Nanobody design against a TfoX N-terminal domain protein

The target is a TfoX N-terminal domain-containing protein from Chloroflexota, and the sequence used may be a single domain of it.

Target sequence: MAEPYLKMLTEMIASFKLPIQDDVLLECKHFFSGAALYANGKICASLTPAGFGLKLPEEVRDRLFEEGEGKELRYFDAAPVKREYVVLSQSVVDDPERLNSLLKLSIGYVVEGSRAA

Starting nanobody: QVQLVESGGGSVQAGGSLRLSCAASGSTFSLLDMGWYRQAPGKQRELVAAIYASGRADYADFVKGRFTISRDNAKNTVYLQMNSLKPEDTAVYYCKAEDPNAPGSDEIPEYWGQGTQVTVSS

Co-folded model of the target and the binder:
């Protein structure tokens, strides 16, 4: 079975040279519909036919929606909204500085969530 | 929790057919992505076919049109129709479910069935 999403996501993550804290492990993993990025075992992003979705804090998500730079994530038309995610517009995905910044925010968000038990 | 129960395995001569079933319980079946994997002795488990909640299906290259995956959401069941079976199809076949729509999850939950043996004789 072809797995274009895992290769695409892995290359995307590698290209950003993310200076992550020493104890944050990043992994890209396949699932049926595509590929997902995990930070310390917690999902923070997915790449699927529905686009590049990123878990982000609510205030960041709201700003992206207001500026027309993101949309809600549904994995298919009849699926429920994945409310913690934003599907980034192509203009944001094509902007390395914006994408790198949002990706760092997402990683920090999910890692901090795990520590806030 | 999703529970998966496979059935329909058995022994068949090369060129024959079998139909595997996987009954699911414990979640909203219509939102699950479903798939079949197989594992022969001494080999790694490999994907055979997947059918998404959208209804789209994907197949491994070695299937070459011999197998068809389908789902019946009213019966919470996924099927694998296996035709033109070859001895190299001999394996334990496992049903897998993934729930990317599970609310509030830190990961995409996955569930496995117990497996059903398929044996294809020359």
């Amino acid at each position: 079975m072809a797995e274009p999403y895992l290769k695409m996501l892995t290359e995307m993550i590698a290209s950003f040279k993310l200076p992550i804290q020493d104890d944050v492990l990043l992994e890209c993993k396949h699932f049926f519909s595509g590929a997902a990025l995990y930070a310390n075992g917690k999902i923070c992003a997915s790449l699927t036919p529905a686009g590049f979705g990123l878990k982000l804090p609510e205030e960041v998500r709201d700003r992206l929606f207001e500026e027309g730079e993101g949309k809600e994530l549904r994995y298919f038309d009849a699926a429920p909204v994945k409310r913690e995610y934003v599907v980034l517009s192509q203009s944001v995905v094509d902007d390395p500085e914006r994408l790198n910044s949002l990706l760092k925010l997402s990683i920090g968000y999910v890692v901090e969530g795990s520590r806030a038990a | 929790q999703v529970q998966l129960v496979e059935s329909g395995g058995g022994s068949v001569q090369a060129g024959g057919s079998l139909r595997l079933s996987c009954a699911a319980s414990g979640s909203t079946f219509s939102l699950l992505d479903m798939g079949w994997y197989r594992q022969a002795p001494g080999k790694q488990r490999e994907l055979v076919a997947a059918i998404y909640a959208s209804g789209r299906a994907d197949y491994a290259d070695f299937v070459k049109g011999r197998f068809t995956i389908s789902r019946d959401n009213a019966k919470n069941t996924v099927y694998l129709q296996m035709n033109s079976l070859k001895p190299e199809d001999t394996a334990v076949y496992y049903c897998k479910a993934e729930d990317p729509n599970a609310p509030g999850s830190d990961e995409i939950p996955e569930y496995w069935g117990q497996g059903t043996q398929v044996t294809v004789s020359s």

The site spans strand residues of the target, including Phe31, Tyr38, Lys42 and Ile43, the loop bearing Phe32 and Ser33, a loop running from Tyr75 to Lys82, and the N-terminus. Residues are numbered sequentially along each chain, without an antibody numbering scheme. All structures and changes in binding described here were computed, and none was measured.

The first mutant, G35S + E107D, ranked far lower than the starting design. The binder's Gly35, in CDR1, had only grazed the target's Phe32, and Glu107, in CDR3, had lain at the edge of the target's Tyr38 and Ile43. After the swaps, no reliable pose was found. A side chain at 35 may have crowded the space beside Phe32, though the two swaps could not be separated.

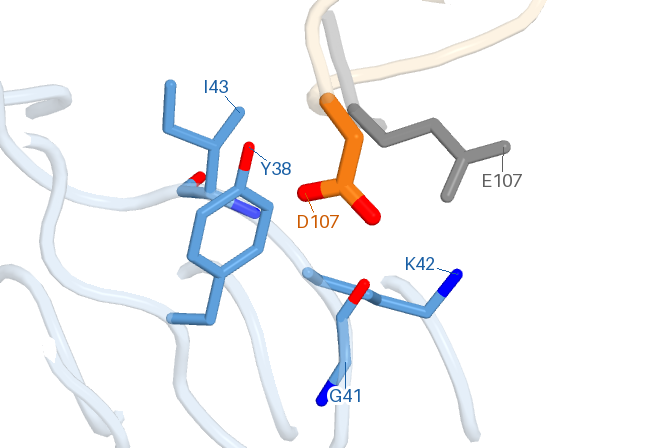
E107D overlaid on the earlier pose near the target's Tyr38 and Ile43, with the old side chain gray, the new one orange and target residues blue. These views use one predicted model apiece and draw its polar contacts as dashes; the text counts only contacts that most of the models share.

Predicted binding was reduced for A50L + P100N. In CDR2, Leu50 kept alanine's contact with the target's Phe32 and also reached Met1. In CDR3, Asn100 touched the target's Phe31 and hydrogen-bonded to Ser33, but gave up proline's packing on Tyr75 and its backbone hydrogen bond to Lys82. The binder's Asn101 also left the target's Pro80, while Asp106 gained a salt bridge to Lys55. The new contacts apparently did not repay the loosened hold on the Tyr75 loop.

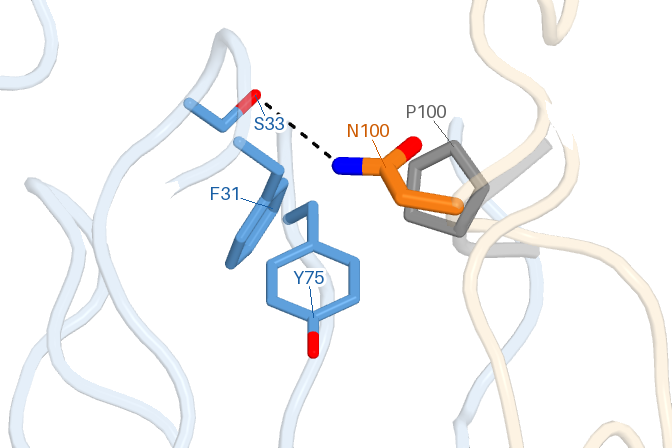
P100N beside the target's Phe31, Ser33 and Tyr75.

N101D + E107R also ranked lower than the start. The binder's Asp101 rested on the target's Pro80 as asparagine had, and Arg107 added a hydrogen bond to the backbone of the target's Gly41. These contacts did not explain the decline, although an arginine so near the target's Lys42 might have been electrostatically unfavorable.

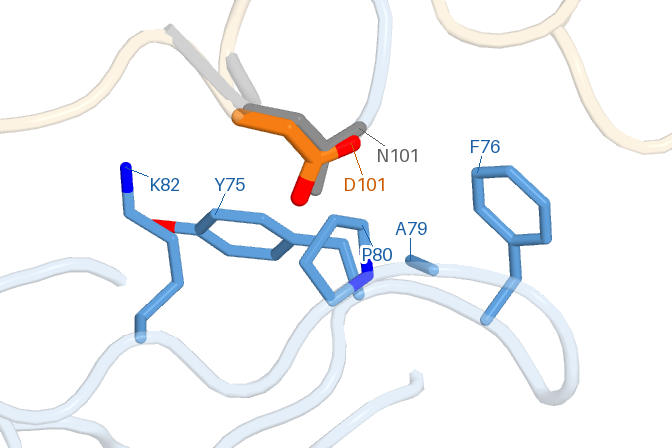
N101D with the target's Tyr75, Phe76, Pro80 and Lys82.

With S54D + E98D, predicted binding was improved. Asp54, in CDR2, lay against the target's Phe76 as serine had. Asp98, in CDR3, kept the hydrogen bond to the backbone of the target's Phe32 and the packing on that residue, though in this model it no longer packed on Phe31. The binder's Ile108 gained a backbone hydrogen bond to the target's Tyr38, while its Tyr52 lost a bond to the Phe32 backbone. The shorter acid may have let CDR3 settle closer, but neither swap was tested alone. Both were carried forward as the running best.

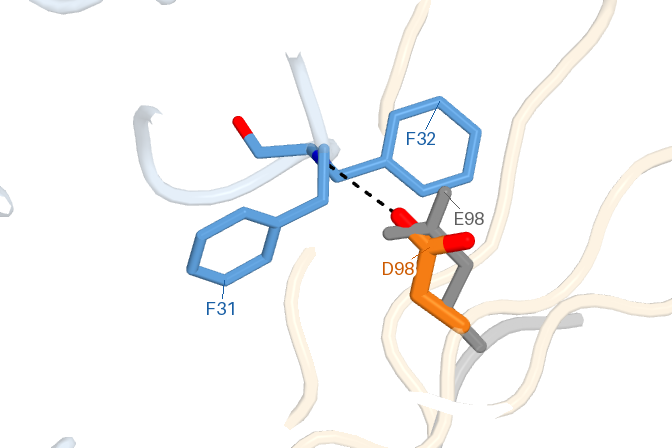
E98D next to the target's Phe31 and Phe32.

The single swap E107Y ranked higher than the running best and was kept. The binder's Glu107 had by then been packing on the target's Tyr38, and tyrosine took over that contact. An aromatic ring probably suited this neighbor better, offering a broad surface without a charge that must be partly stripped of water.

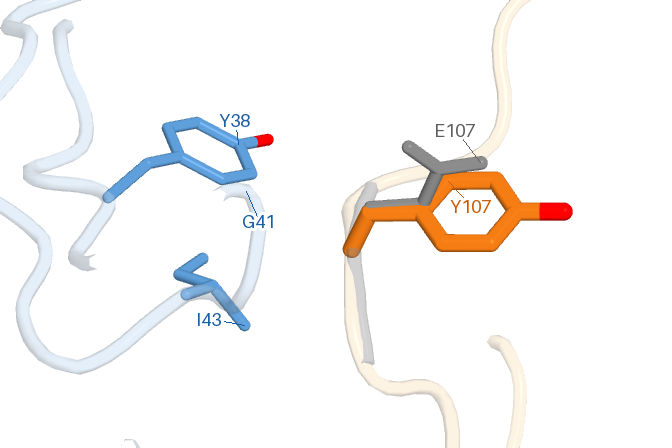
E107Y with the target's Tyr38, Gly41 and Ile43.

G35A + N101H greatly reduced predicted binding. The binder's Gly35 had been just within reach of the target's Phe32, and Asn101 had rested on Pro80, but the mutant could not be placed with confidence. As with serine, a side chain at 35 may have found no room, although histidine could have contributed.

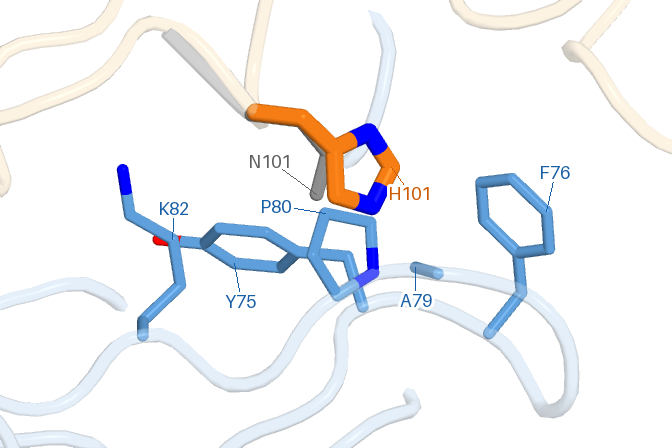
N101H overlaid on the earlier pose, with the target's Tyr75, Phe76 and Pro80.

For A53G + N101G, the result was a lower rank. Removing the methyl group at CDR2 position 53 left only a faint contact with the target's Phe76, and Gly101 merely brushed Pro80 and Lys82. The binder's Leu31 lost its packing on the target's Pro80 as well. The small side chains had likely been providing useful cover for this nonpolar patch, and the glycines may also have loosened both loops.

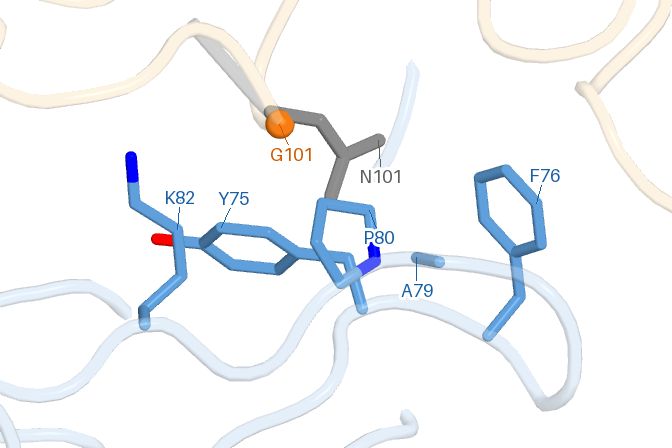
N101G near the target's Phe76, Pro80 and Lys82.

D98R + A102D ranked far below the running best. In that design, the binder's Asp98 packed on the target's Phe31 and Phe32 and hydrogen-bonded to the Phe32 backbone, while the backbone of Ala102 bonded to the target's Lys82. The mutant yielded no dependable pose. Arginine is long and positive and cannot accept a hydrogen bond as a carboxylate does, so it plausibly broke the arrangement at 98. The part played by Asp102 remained unknown.

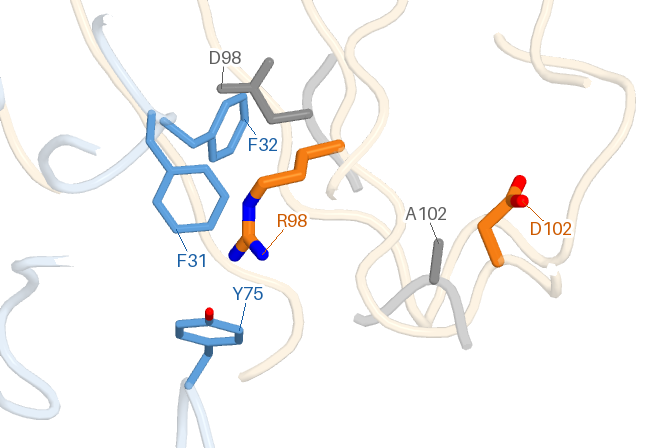
D98R + A102D with the target's Phe31, Phe32 and Tyr75.

Predicted binding was sharply reduced by G35E + A102P, and the model settled on no convincing complex. Glutamate put bulk and charge where the binder's Gly35 had skimmed the target's Phe32. Proline restricts the backbone and lacks an amide hydrogen, so it may have disturbed the bond from the binder's position 102 to the target's Lys82. Either swap could have been enough.

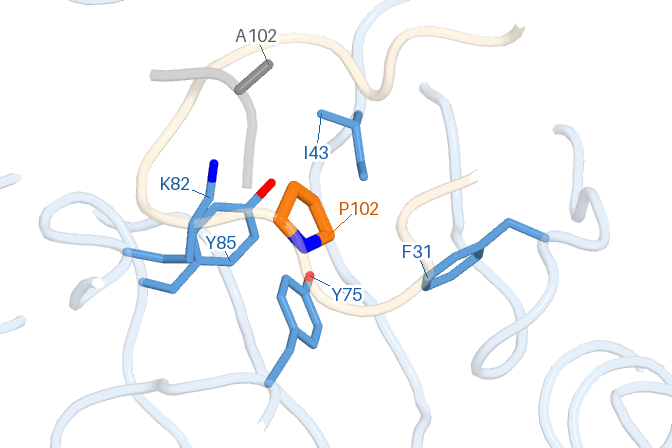
A102P overlaid on the earlier pose, with the target's Phe31, Tyr75 and Lys82.

On its own, D106G ranked far lower. The binder's Asp106 had packed against the target's Lys42 and made a backbone-to-backbone hydrogen bond with Ile43. In the mutant the pose shifted, and Gly106 had only a glancing contact with the target's Glu84. Glycine can form the same backbone bond in principle, so the aspartate probably mattered by steadying the loop and placing a negative charge beside the lysine.

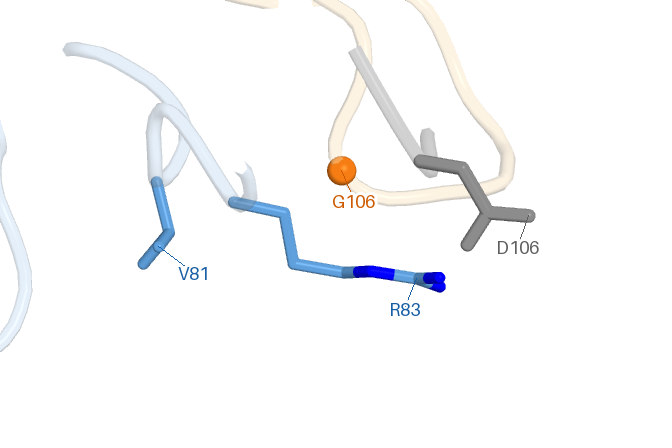
D106G with the old binder overlaid on the new pose, near the target's Val81 and Arg83.

The mutant D98T + P100T showed a large reduction in predicted binding and had no trustworthy pose. It replaced both the binder's acid at the target's Phe32 backbone and the proline that sat against Phe31 and Tyr75 while bonding to Lys82. Threonine offers neither aspartate's charge nor proline's rigid ring, so this stretch of CDR3 may have lost its shape along with its contacts.

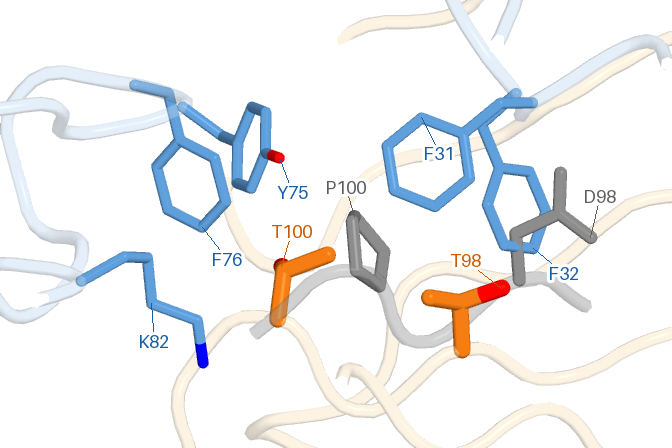
D98T + P100T among the target's Phe31, Phe32, Tyr75 and Lys82.

N101F, another single swap, ranked much lower than the running best. Where the binder's asparagine had packed only on the target's Pro80, phenylalanine also reached Tyr75, Phe76 and Ala79. However, the binder's Pro100 came away from the target's Phe31, and Ala102 lost its backbone hydrogen bond to Lys82. The large ring seemed to make its contacts by pushing its neighbors out of position, so wider packing at one residue cost the loop its fit.

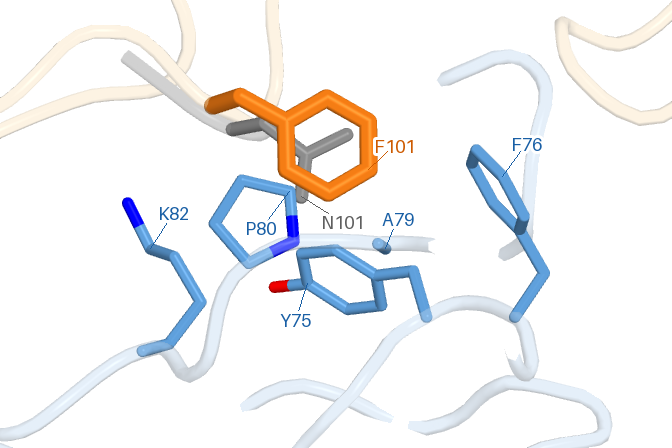
N101F with the target's Tyr75, Phe76, Ala79 and Pro80.

A97E + D98T likewise ranked far lower, with no credible placement on the target. The binder's Ala97 had been only marginally in contact with the target's Phe32, and Asp98 had bonded to that residue's backbone. Moving the acid one position earlier did not compensate. The result was consistent with a need for a carboxylate at 98, although glutamate at 97 could itself have upset the base of CDR3.

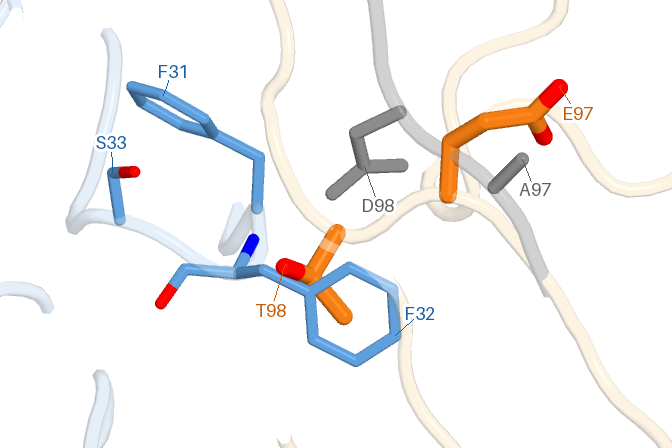
A97E + D98T overlaid on the earlier pose, with the target's Phe31, Phe32 and Ser33.

Predicted binding was reduced with N101Q + S105N. The binder's Gln101 still packed on the target's Pro80, and Asn105 retained serine's backbone hydrogen bond to the target's Lys55. The visible loss was next door, where the binder's Pro100 stopped packing on the target's Phe31. The same loss had accompanied N101F, suggesting that a longer side chain at 101 displaced the proline.

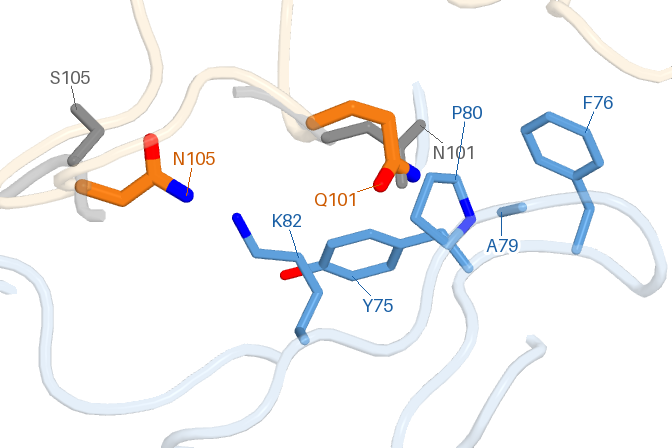
N101Q + S105N, with the target's Tyr75, Phe76, Pro80 and Lys82 drawn.

M34V + P100Y fell to a far lower rank. Valine at CDR1 position 34 stayed as remote from the target's Phe32 as methionine had been. The binder's Tyr100 spread over the target's Phe31, Ser33, Tyr75 and Phe76, but lacked the backbone hydrogen bond to Lys82. Proline may have been holding the backbone in the shape that bond required. Position 34 usually faces a nanobody's core, so valine could also have disturbed the fold.

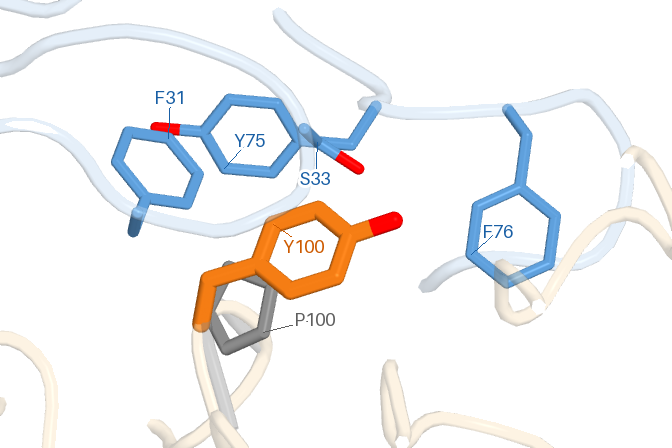
P100Y beside the target's Phe31, Ser33, Tyr75 and Phe76.

Y52P + A57T improved predicted binding and became the running best. In CDR2, Pro52 packed on the target's Phe32 as tyrosine had, while position 57 made no lasting target contact before or after. The gains came nearby: the binder's Asp33 and Arg56 each formed a hydrogen bond to the backbone of the target's Ser33, and Arg56 packed on Pro49. The compact proline may have opened room or reshaped CDR2 for these contacts, though an indirect effect of threonine could not be excluded.

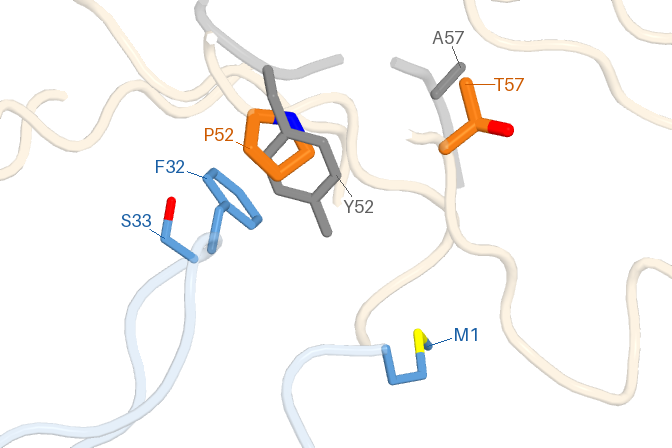
Y52P + A57T with the target's Met1, Phe32 and Ser33.

The best design overall carried Y52P + S54D + A57T + E98D + E107Y. It ranked far higher than the start, and its interface was predicted with confidence.

Final nanobody: QVQLVESGGGSVQAGGSLRLSCAASGSTFSLLDMGWYRQAPGKQRELVAAIPADGRTDYADFVKGRFTISRDNAKNTVYLQMNSLKPEDTAVYYCKADDPNAPGSDYIPEYWGQGTQVTVSS

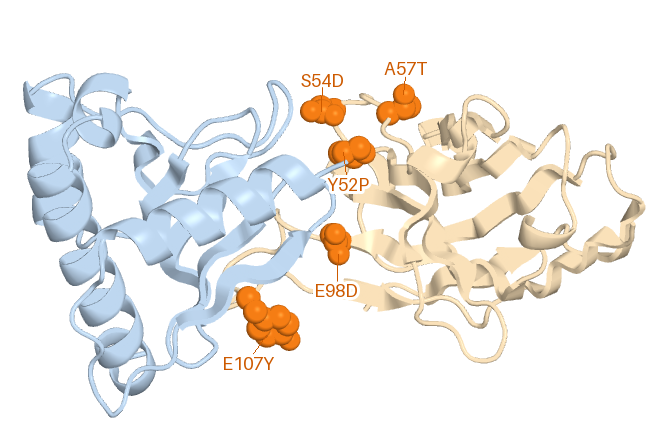
The final complex, with the target pale blue, the binder pale orange and side chains that differ from the start as orange spheres.

Taken together, the predictions favored a binder that surrounded the target's Phe32, using Asp33, Tyr37, Leu47, Ala50, Pro52, Lys96 and Asp98. They favored polar partners for the adjacent target backbone: a short acid at 98 for Phe32, and Asp33 and Arg56 for Ser33. The target's Phe76 and Pro80 were covered by the binder's Leu31, Ala53, Asp54 and Asn101. In CDR3, the preferred arrangement had proline at 100 and alanine at 102 bonding through their backbones to the target's Lys82, aspartate at 106 against Lys42 and Ile43, tyrosine at 107 on Tyr38, and isoleucine at 108 on Phe31 and Ile43. Single swaps gave the clearest evidence, supporting Asp106 and Tyr107 and arguing against phenylalanine at 101.

On the weaker evidence of paired swaps, the predictions disfavored adding a side chain at the binder's Gly35, losing the acid at 98, replacing Pro100, Asn101 or Ala102, and trimming Ala53 to glycine. Above all, they disfavored bulkier CDR3 residues that gained packing at the expense of the backbone hydrogen bonds to the target's Lys82.